The target is putative cysteine-rich repeat secretory protein 14 (CRRSP14) from Arabidopsis thaliana.

Target sequence: LNMNNPYLYHKCSANQGEYKLGSLYKKSLDSGIQQLSKDNEVFRGGFVYMDHTDPNGTLRVYITFQCRGDIYGSHCRSCFATARAELFKRCPRDKAAIIWYDQCFLEFSSISTGGKINYDDNICIDTARARPNAKTHTGDDSVLEFLRLFENLTNIAVTKRNNFVKDVEKPALYAAGEKRFGNKKIYVMVQCTHDLTPRACVECVNHNVRQFQDCYEDKPVGLKKGARVLGRSCNFRFERYPFVNAKTSPNYLKF

Starting nanobody, numbered sequentially along the chain: QVQLQESGGGLVQAGGSLRLSCTTSGFTFSTYAMSWFRQAPGEEREFVGAISWSGDNTDYADSVKGRFTISRDNAKNTFYLQMNSLKTEDTAVYYCAADRTYYFYYASSRYDYWGQGTQVTVSS

Here is the predicted structure of the unmutated complex.
Amino acid sequence: LNMNNPYLYHKCSANQGEYKLGSLYKKSLDSGIQQLSKDNEVFRGGFVYMDHTDPNGTLRVYITFQCRGDIYGSHCRSCFATARAELFKRCPRDKAAIIWYDQCFLEFSSISTGGKINYDDNICIDTARARPNAKTHTGDDSVLEFLRLFENLTNIAVTKRNNFVKDVEKPALYAAGEKRFGNKKIYVMVQCTHDLTPRACVECVNHNVRQFQDCYEDKPVGLKKGARVLGRSCNFRFERYPFVNAKTSPNYLKF
Amino acid sequence: QVQLQESGGGLVQAGGSLRLSCTTSGFTFSTYAMSWFRQAPGEEREFVGAISWSGDNTDYADSVKGRFTISRDNAKNTFYLQMNSLKTEDTAVYYCAADRTYYFYYASSRYDYWGQGTQVTVSS
Repeated sequence: LNMNNPYLYHKCSANQGEYKLGSLYKKSLDSGIQQLSKDNEVFRGGFVYMDHTDPNGTLRVYITFQCRGDIYGSHCRSCFATARAELFKRCPRDKAAIIWYDQCFLEFSSISTGGKINYDDNICIDTARARPNAKTHTGDDSVLEFLRLFENLTNIAVTKRNNFVKDVEKPALYAAGEKRFGNKKIYVMVQCTHDLTPRACVECVNHNVRQFQDCYEDKPVGLKKGARVLGRSCNFRFERYPFVNAKTSPNYLKF
Repeated sequence: QVQLQESGGGLVQAGGSLRLSCTTSGFTFSTYAMSWFRQAPGEEREFVGAISWSGDNTDYADSVKGRFTISRDNAKNTFYLQMNSLKTEDTAVYYCAADRTYYFYYASSRYDYWGQGTQVTVSS
């Protein structure tokens, strides 16, 4: 299944400073990205966190790459190639930057972030903008159904391993599924960066979902056409249409 | 205003049992997850266990797993901690904490609402 891979967002992090073209930092960053691009295990598994250093061991660059939990192999590699080209184009001198695409994200930093939740950025993206001048709200039952759906997804993400990646005992930290709400289906996904512990993933997703409420506080969840919140360590998404490949999504749920 | 009040603490012999309650007020709906934490003198608050907003999911610290059970009664706005096979190491002040969330947090810093605590002392 070949799916659209639109650009979503990027951030050039000014607070870690800039590097000069030709600098040792830039050389180390380029070397790390190149090493990542050649590692087939990264694209088979869909995740890497690496620290990379120059040949003399004097500078460290930290790189994180993750494909969406249903994207592996050549599709994951294609997303990396796109993200790599655009990230350096958009953030040409920053020591830290991140870019999100529909199917993956790529991040680099001068500061170690492995295994820890990064709460710094949560980007709300609304799929459907136009709304009629309706003032009605869905009832409490639709909110409770939404909460229960995300509770079930969170539990699966942090307890069930990924059966599509051999010899990995750790939970997938990803879950997707669908549920009927009235006359329509809702399609949902949550994912954490795979370097988090299951408990850290819970922390991140709870925070991420709360940020969704803050972004749309005057609009009941049941009235939204679709939305996602991108975080540096986790994200969630729901839509009124399928957006992941159910056949390659580990632990896909039909409620 | 959201308020939490623990009760049920006291002195108990090692190997005994104790049940703590956390009565809540100011909640309109059962949309709060909650956790129990404990703090021994001179130590930081330690995660004990948690229960999701729906009651369907729980988790526990390794040190208490199999001995402690968390439950909730949404009709009474009350959370419970059943502590069995108590050890002297379980001696601490026990706090309930709650937050409006779909699951629960493990880090104490994530909770906005706290009870005042109840002392549990396990004698040998």

Every structure and binding effect described here is a computational prediction, not a measurement.

## Variant 1

Q: Is Y105G likely to be harmful to binding?

A: No, it is likely neutral, and the starting design remains the baseline. Tyr105, in the binder's CDR3, rests against target Glu203 and Asn206, which glycine only grazes. Binder Arg100 gains contact with target Arg210 and a salt bridge to Asp214, which may offset the lost ring.

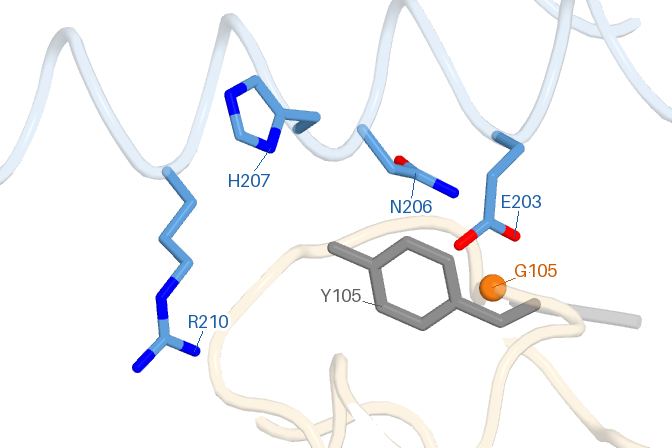
Y105G is shown with the old side chain in gray, the new residue in orange, and target Glu203, Asn206, His207 and Arg210 in blue. These views use one predicted model apiece and draw its polar contacts as dashes; the text goes by what most predictions agree on, which may be fewer bonds.

## Variant 2

Q: Does T101S sacrifice predicted binding strength?

A: No, predicted strength improves greatly, and T101S enters the baseline. Both threonine and serine hydrogen-bond to target Asn206, so that bond does not explain the gain. Removing the methyl group may let CDR3 settle differently: binder Tyr102 gains a backbone hydrogen bond to Asn206, and Tyr103 packs against it, although Phe104 loses its backbone bond there.

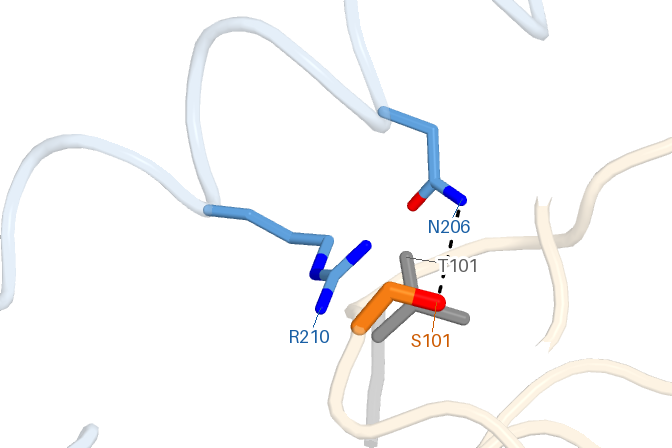
T101S is shown with target Asn206 and Arg210.

## Variant 3

Q: Which direction does predicted binding move with S101Y+Y105F?

A: Sharply downward, so the baseline stays. In the baseline, Ser101 hydrogen-bonds to target Asn206, and Tyr105 to the backbone of target His207. The variant cannot be placed reliably, so its contacts are unknown. Tyrosine may crowd position 101, and phenylalanine lacks a hydroxyl, but neither substitution can be blamed alone.

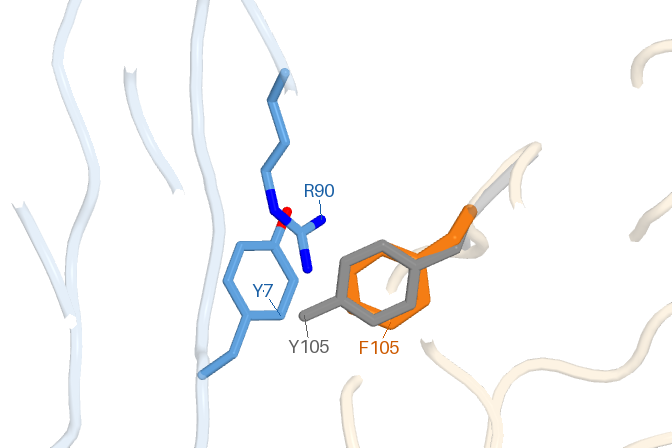
Y105F is shown with target Tyr7 and Arg90, the previous binder overlaid on the new pose.

## Variant 4

Q: Could R100N+Y105E weaken the interaction with the target?

A: Unlikely; it is predicted to stay similar, and neither substitution is kept. Binder Asn100 retains the backbone hydrogen bond to target Arg210. Glu105 gives up tyrosine's contacts with target Glu203 and His207, but hydrogen-bonds to Asn206 and forms a salt bridge with Arg210. These polar contacts plausibly make up for the lost packing.

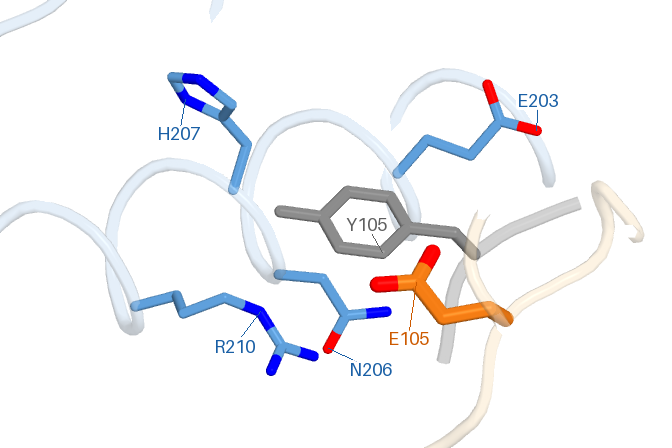
Y105E is shown with target Glu203, Asn206, His207 and Arg210.

## Variant 5

Q: If we introduced Y105L, should we expect the binder to improve?

A: No, expect a large decline, so Tyr105 stays. Leucine still lies against target Glu203 and Asn206, but loses both the packing and the hydrogen bond with His207. Unlike glutamate, it offers no polar contact in exchange, which may matter. Glycine's neutral result comes with Thr101 present, so the needs of position 105 may depend on the rest of the loop.

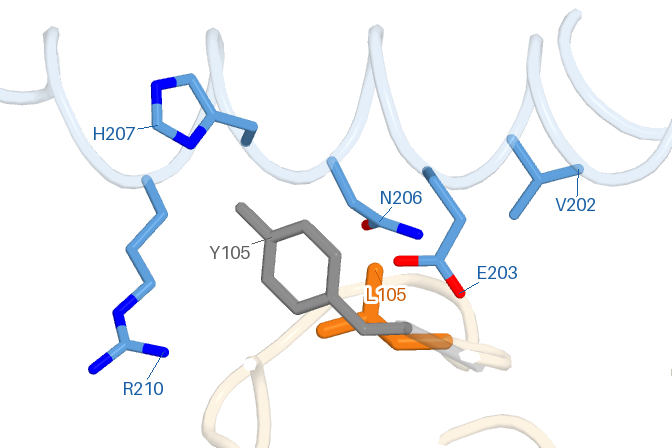
Y105L is shown with target Val202, Glu203, Asn206, His207 and Arg210.

## Variant 6

Q: Is Y105W+A107H likely to be harmful to binding?

A: No, it is likely beneficial, and both substitutions join the baseline. Trp105 loses tyrosine's hydrogen bond, but its broad ring still spans target Glu203, Asn206 and His207. Binder His107 keeps alanine's backbone hydrogen bond to Glu203 and adds packing against it. Elsewhere, binder Asp56 gains a salt bridge to target Arg148. Fuller coverage of the helix may explain the benefit, though the two substitutions' shares cannot be separated.

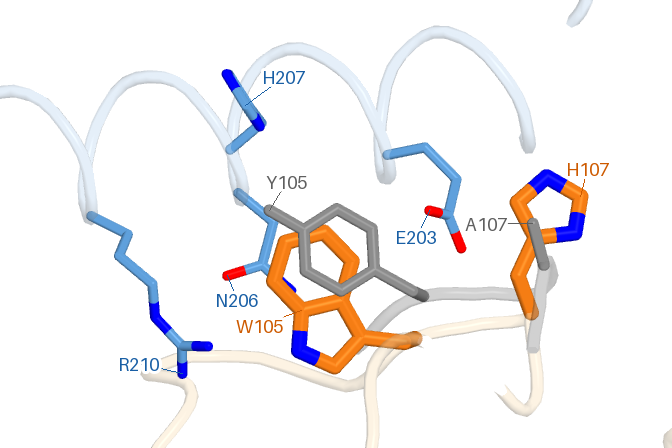
Y105W+A107H is shown with target Glu203, Asn206, His207 and Arg210.

## Variant 7

Q: Does D59E sacrifice predicted binding strength?

A: Yes, a great deal of predicted strength is lost, and Asp59 stays. This CDR2 residue forms a salt bridge with target Arg199. Glutamate keeps the charge, yet the variant has no dependable pose. Its extra methylene may spoil the pairing geometry, but there are no reliable contacts to confirm that.

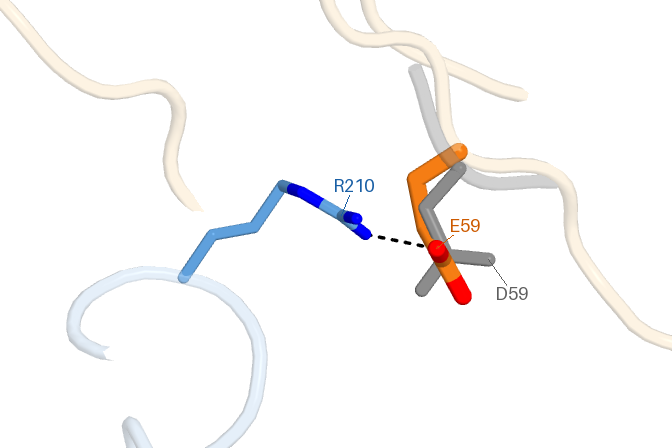
D59E is shown with target Arg210, the previous binder overlaid on the new pose.

## Variant 8

Q: Which direction does predicted binding move with S52N?

A: Steeply downward, leaving the baseline unchanged. Ser52 hydrogen-bonds to target Glu151, as do its CDR2 neighbors Trp53, Ser54 and Asn57. With asparagine, the binder's placement becomes uncertain. An amide can also donate a hydrogen bond, so the difficulty may be its size in this close cluster.

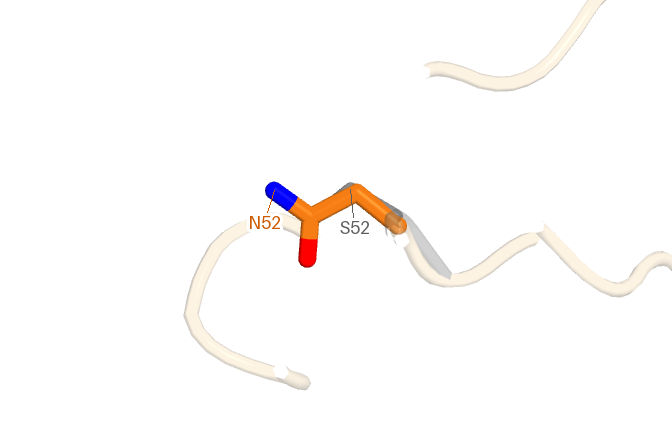
S52N is shown with the previous binder overlaid on the new pose.

## Variant 9

Q: Could D56W+Y102L weaken the interaction with the target?

A: Yes, it is predicted to weaken it, and the pair is dropped. Trp56 lies against target Glu151 and Asn152 but cannot replace aspartate's salt bridge to Arg148. In CDR3, Leu102 retains hydrophobic contact with target Leu147, Phe150 and Val209, while losing tyrosine's hydrogen bond to Thr154 and its reach to Glu151 and Asn206. Either set of losses could account for the decline.

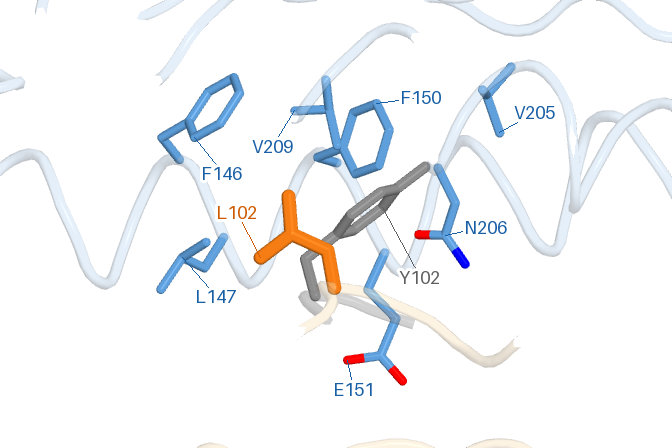
Y102L is shown with target residues including Leu147, Phe150, Glu151, Asn206 and Val209.

## Variant 10

Q: If we introduced T31Y+D56E, should we expect the binder to improve?

A: Yes, improvement is expected, and this becomes the baseline. In CDR1, Thr31 makes no lasting contact, whereas Tyr31 reaches target Leu144. Binder Glu56 preserves the salt bridge to target Arg148 without aspartate's close approach to the negatively charged Glu151. Added hydrophobic contact and reduced repulsion may both help, but neither is tested alone.

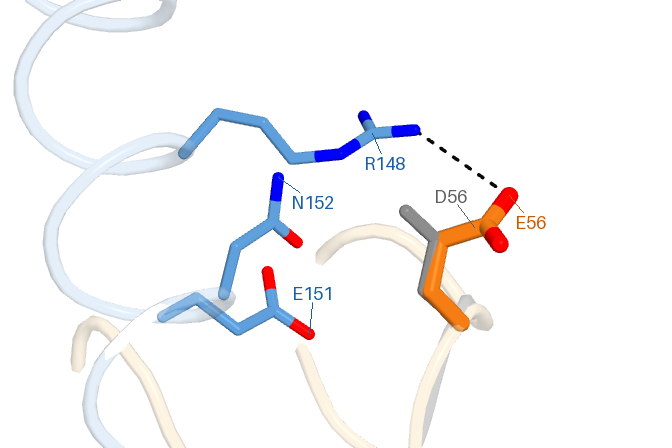
D56E is shown with target Arg148, Glu151 and Asn152.

## Variant 11

Q: Is S101N likely to be harmful to binding?

A: Yes, it is likely very harmful, so Ser101 stays. Serine hydrogen-bonds to target Asn206, while the asparagine variant yields no trustworthy arrangement of the complex. Alongside the threonine result and the tyrosine-containing pair, this suggests that position 101 has little spare room.

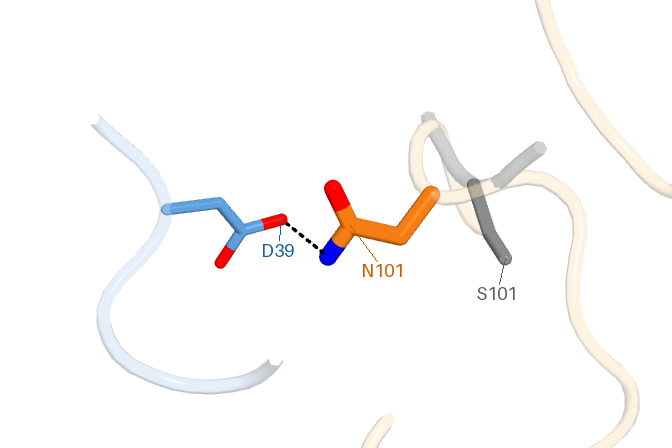
S101N is shown with target Asp39, the previous binder overlaid on the new pose.

## Variant 12

Q: Does W105T+Y106D sacrifice predicted binding strength?

A: Yes, predicted strength falls sharply, and the baseline stands. Trp105 covers target Glu203, Asn206 and His207, while Tyr106 covers Arg199, Val202 and Glu203. The variant's pose is too uncertain to interpret. Removing both rings probably costs packing, and binder Asp106 might also repel target Glu203.

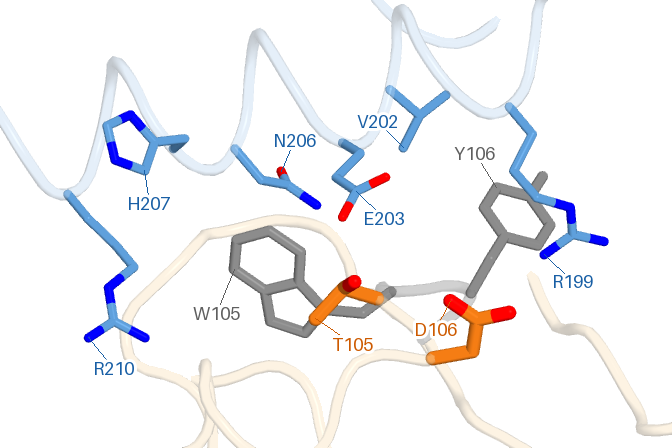
W105T+Y106D is shown with target Arg199, Val202, Glu203, Asn206, His207 and Arg210.

## Variant 13

Q: Which direction does predicted binding move with W105S?

A: Far downward, so Trp105 is retained. Serine hydrogen-bonds to target Glu203 but gives up the ring's packing there and on Asn206 and His207. Binder Arg110 also ends up near the like charge of target Arg210. In this version of the loop, the new bond apparently cannot compensate.

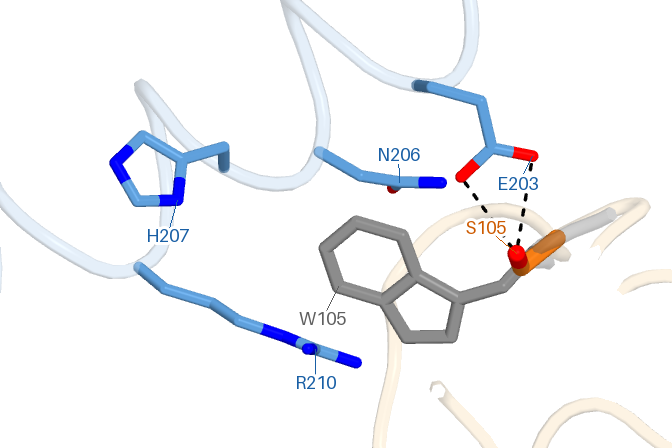
W105S is shown with target Glu203, Asn206, His207 and Arg210.

## Variant 14

Q: Could F104L weaken the interaction with the target?

A: Yes, it is predicted to weaken it greatly, and Phe104 stays. This residue meets target Asn206 through a backbone hydrogen bond, which leucine could in principle keep, yet the variant cannot be positioned with confidence. The contacts do not explain this; the ring may support the shape of CDR3.

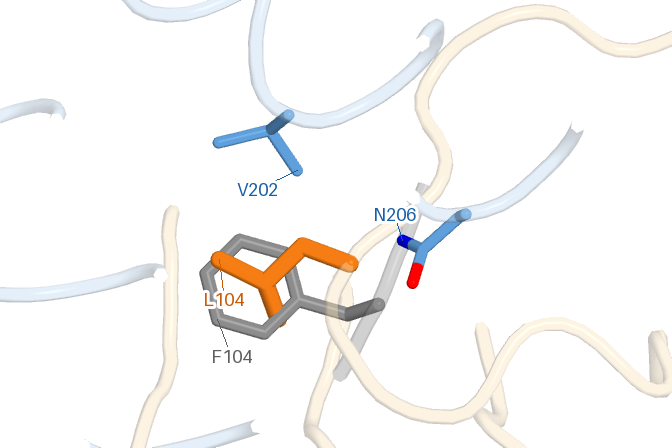
F104L is shown with target Val202 and Asn206.

## The resulting design

The best design overall carries T31Y+D56E+T101S+Y105W+A107H. It ranks far above the start, and its interface is predicted with confidence.

Final sequence: QVQLQESGGGLVQAGGSLRLSCTTSGFTFSYYAMSWFRQAPGEEREFVGAISWSGENTDYADSVKGRFTISRDNAKNTFYLQMNSLKTEDTAVYYCAADRSYYFWYHSSRYDYWGQGTQVTVSS

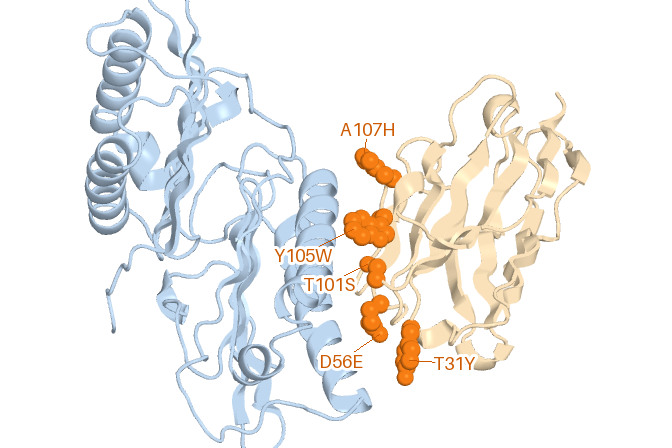
The whole final complex is shown with the target in pale blue, the binder in pale orange, and side chains that differ from the start as orange spheres.

## What this target wants from a binder

The predictions favor a binder that engages two helical stretches of the target. Along Leu144 to Asn155, they favor binder aromatics at 31, 53, 102 and 103, with compact hydrogen-bond donors at 52, 54 and 57 around target Glu151. Glutamate at 56 appears well suited to pairing with target Arg148 while keeping clear of Glu151.

Along target Arg199 to Arg210, the favored design pairs binder Asp59 with Arg199, Asp99 with Arg210, and Arg110 with Glu203. It places a small serine at 101 beside target Asn206, keeps Phe104, and lays the rings of Trp105, Tyr106 and His107 around target Glu203. The support for Tyr31, Glu56 and His107 comes only from paired substitutions.

The predictions argue against enlarging binder Ser52 or Ser101, lengthening Asp59, putting leucine at 104, or removing the acid at 56 together with Tyr102. Position 105 depends on context: glycine and glutamate are tolerated in the settings tried, but leucine and serine fare badly, and the best design uses tryptophan.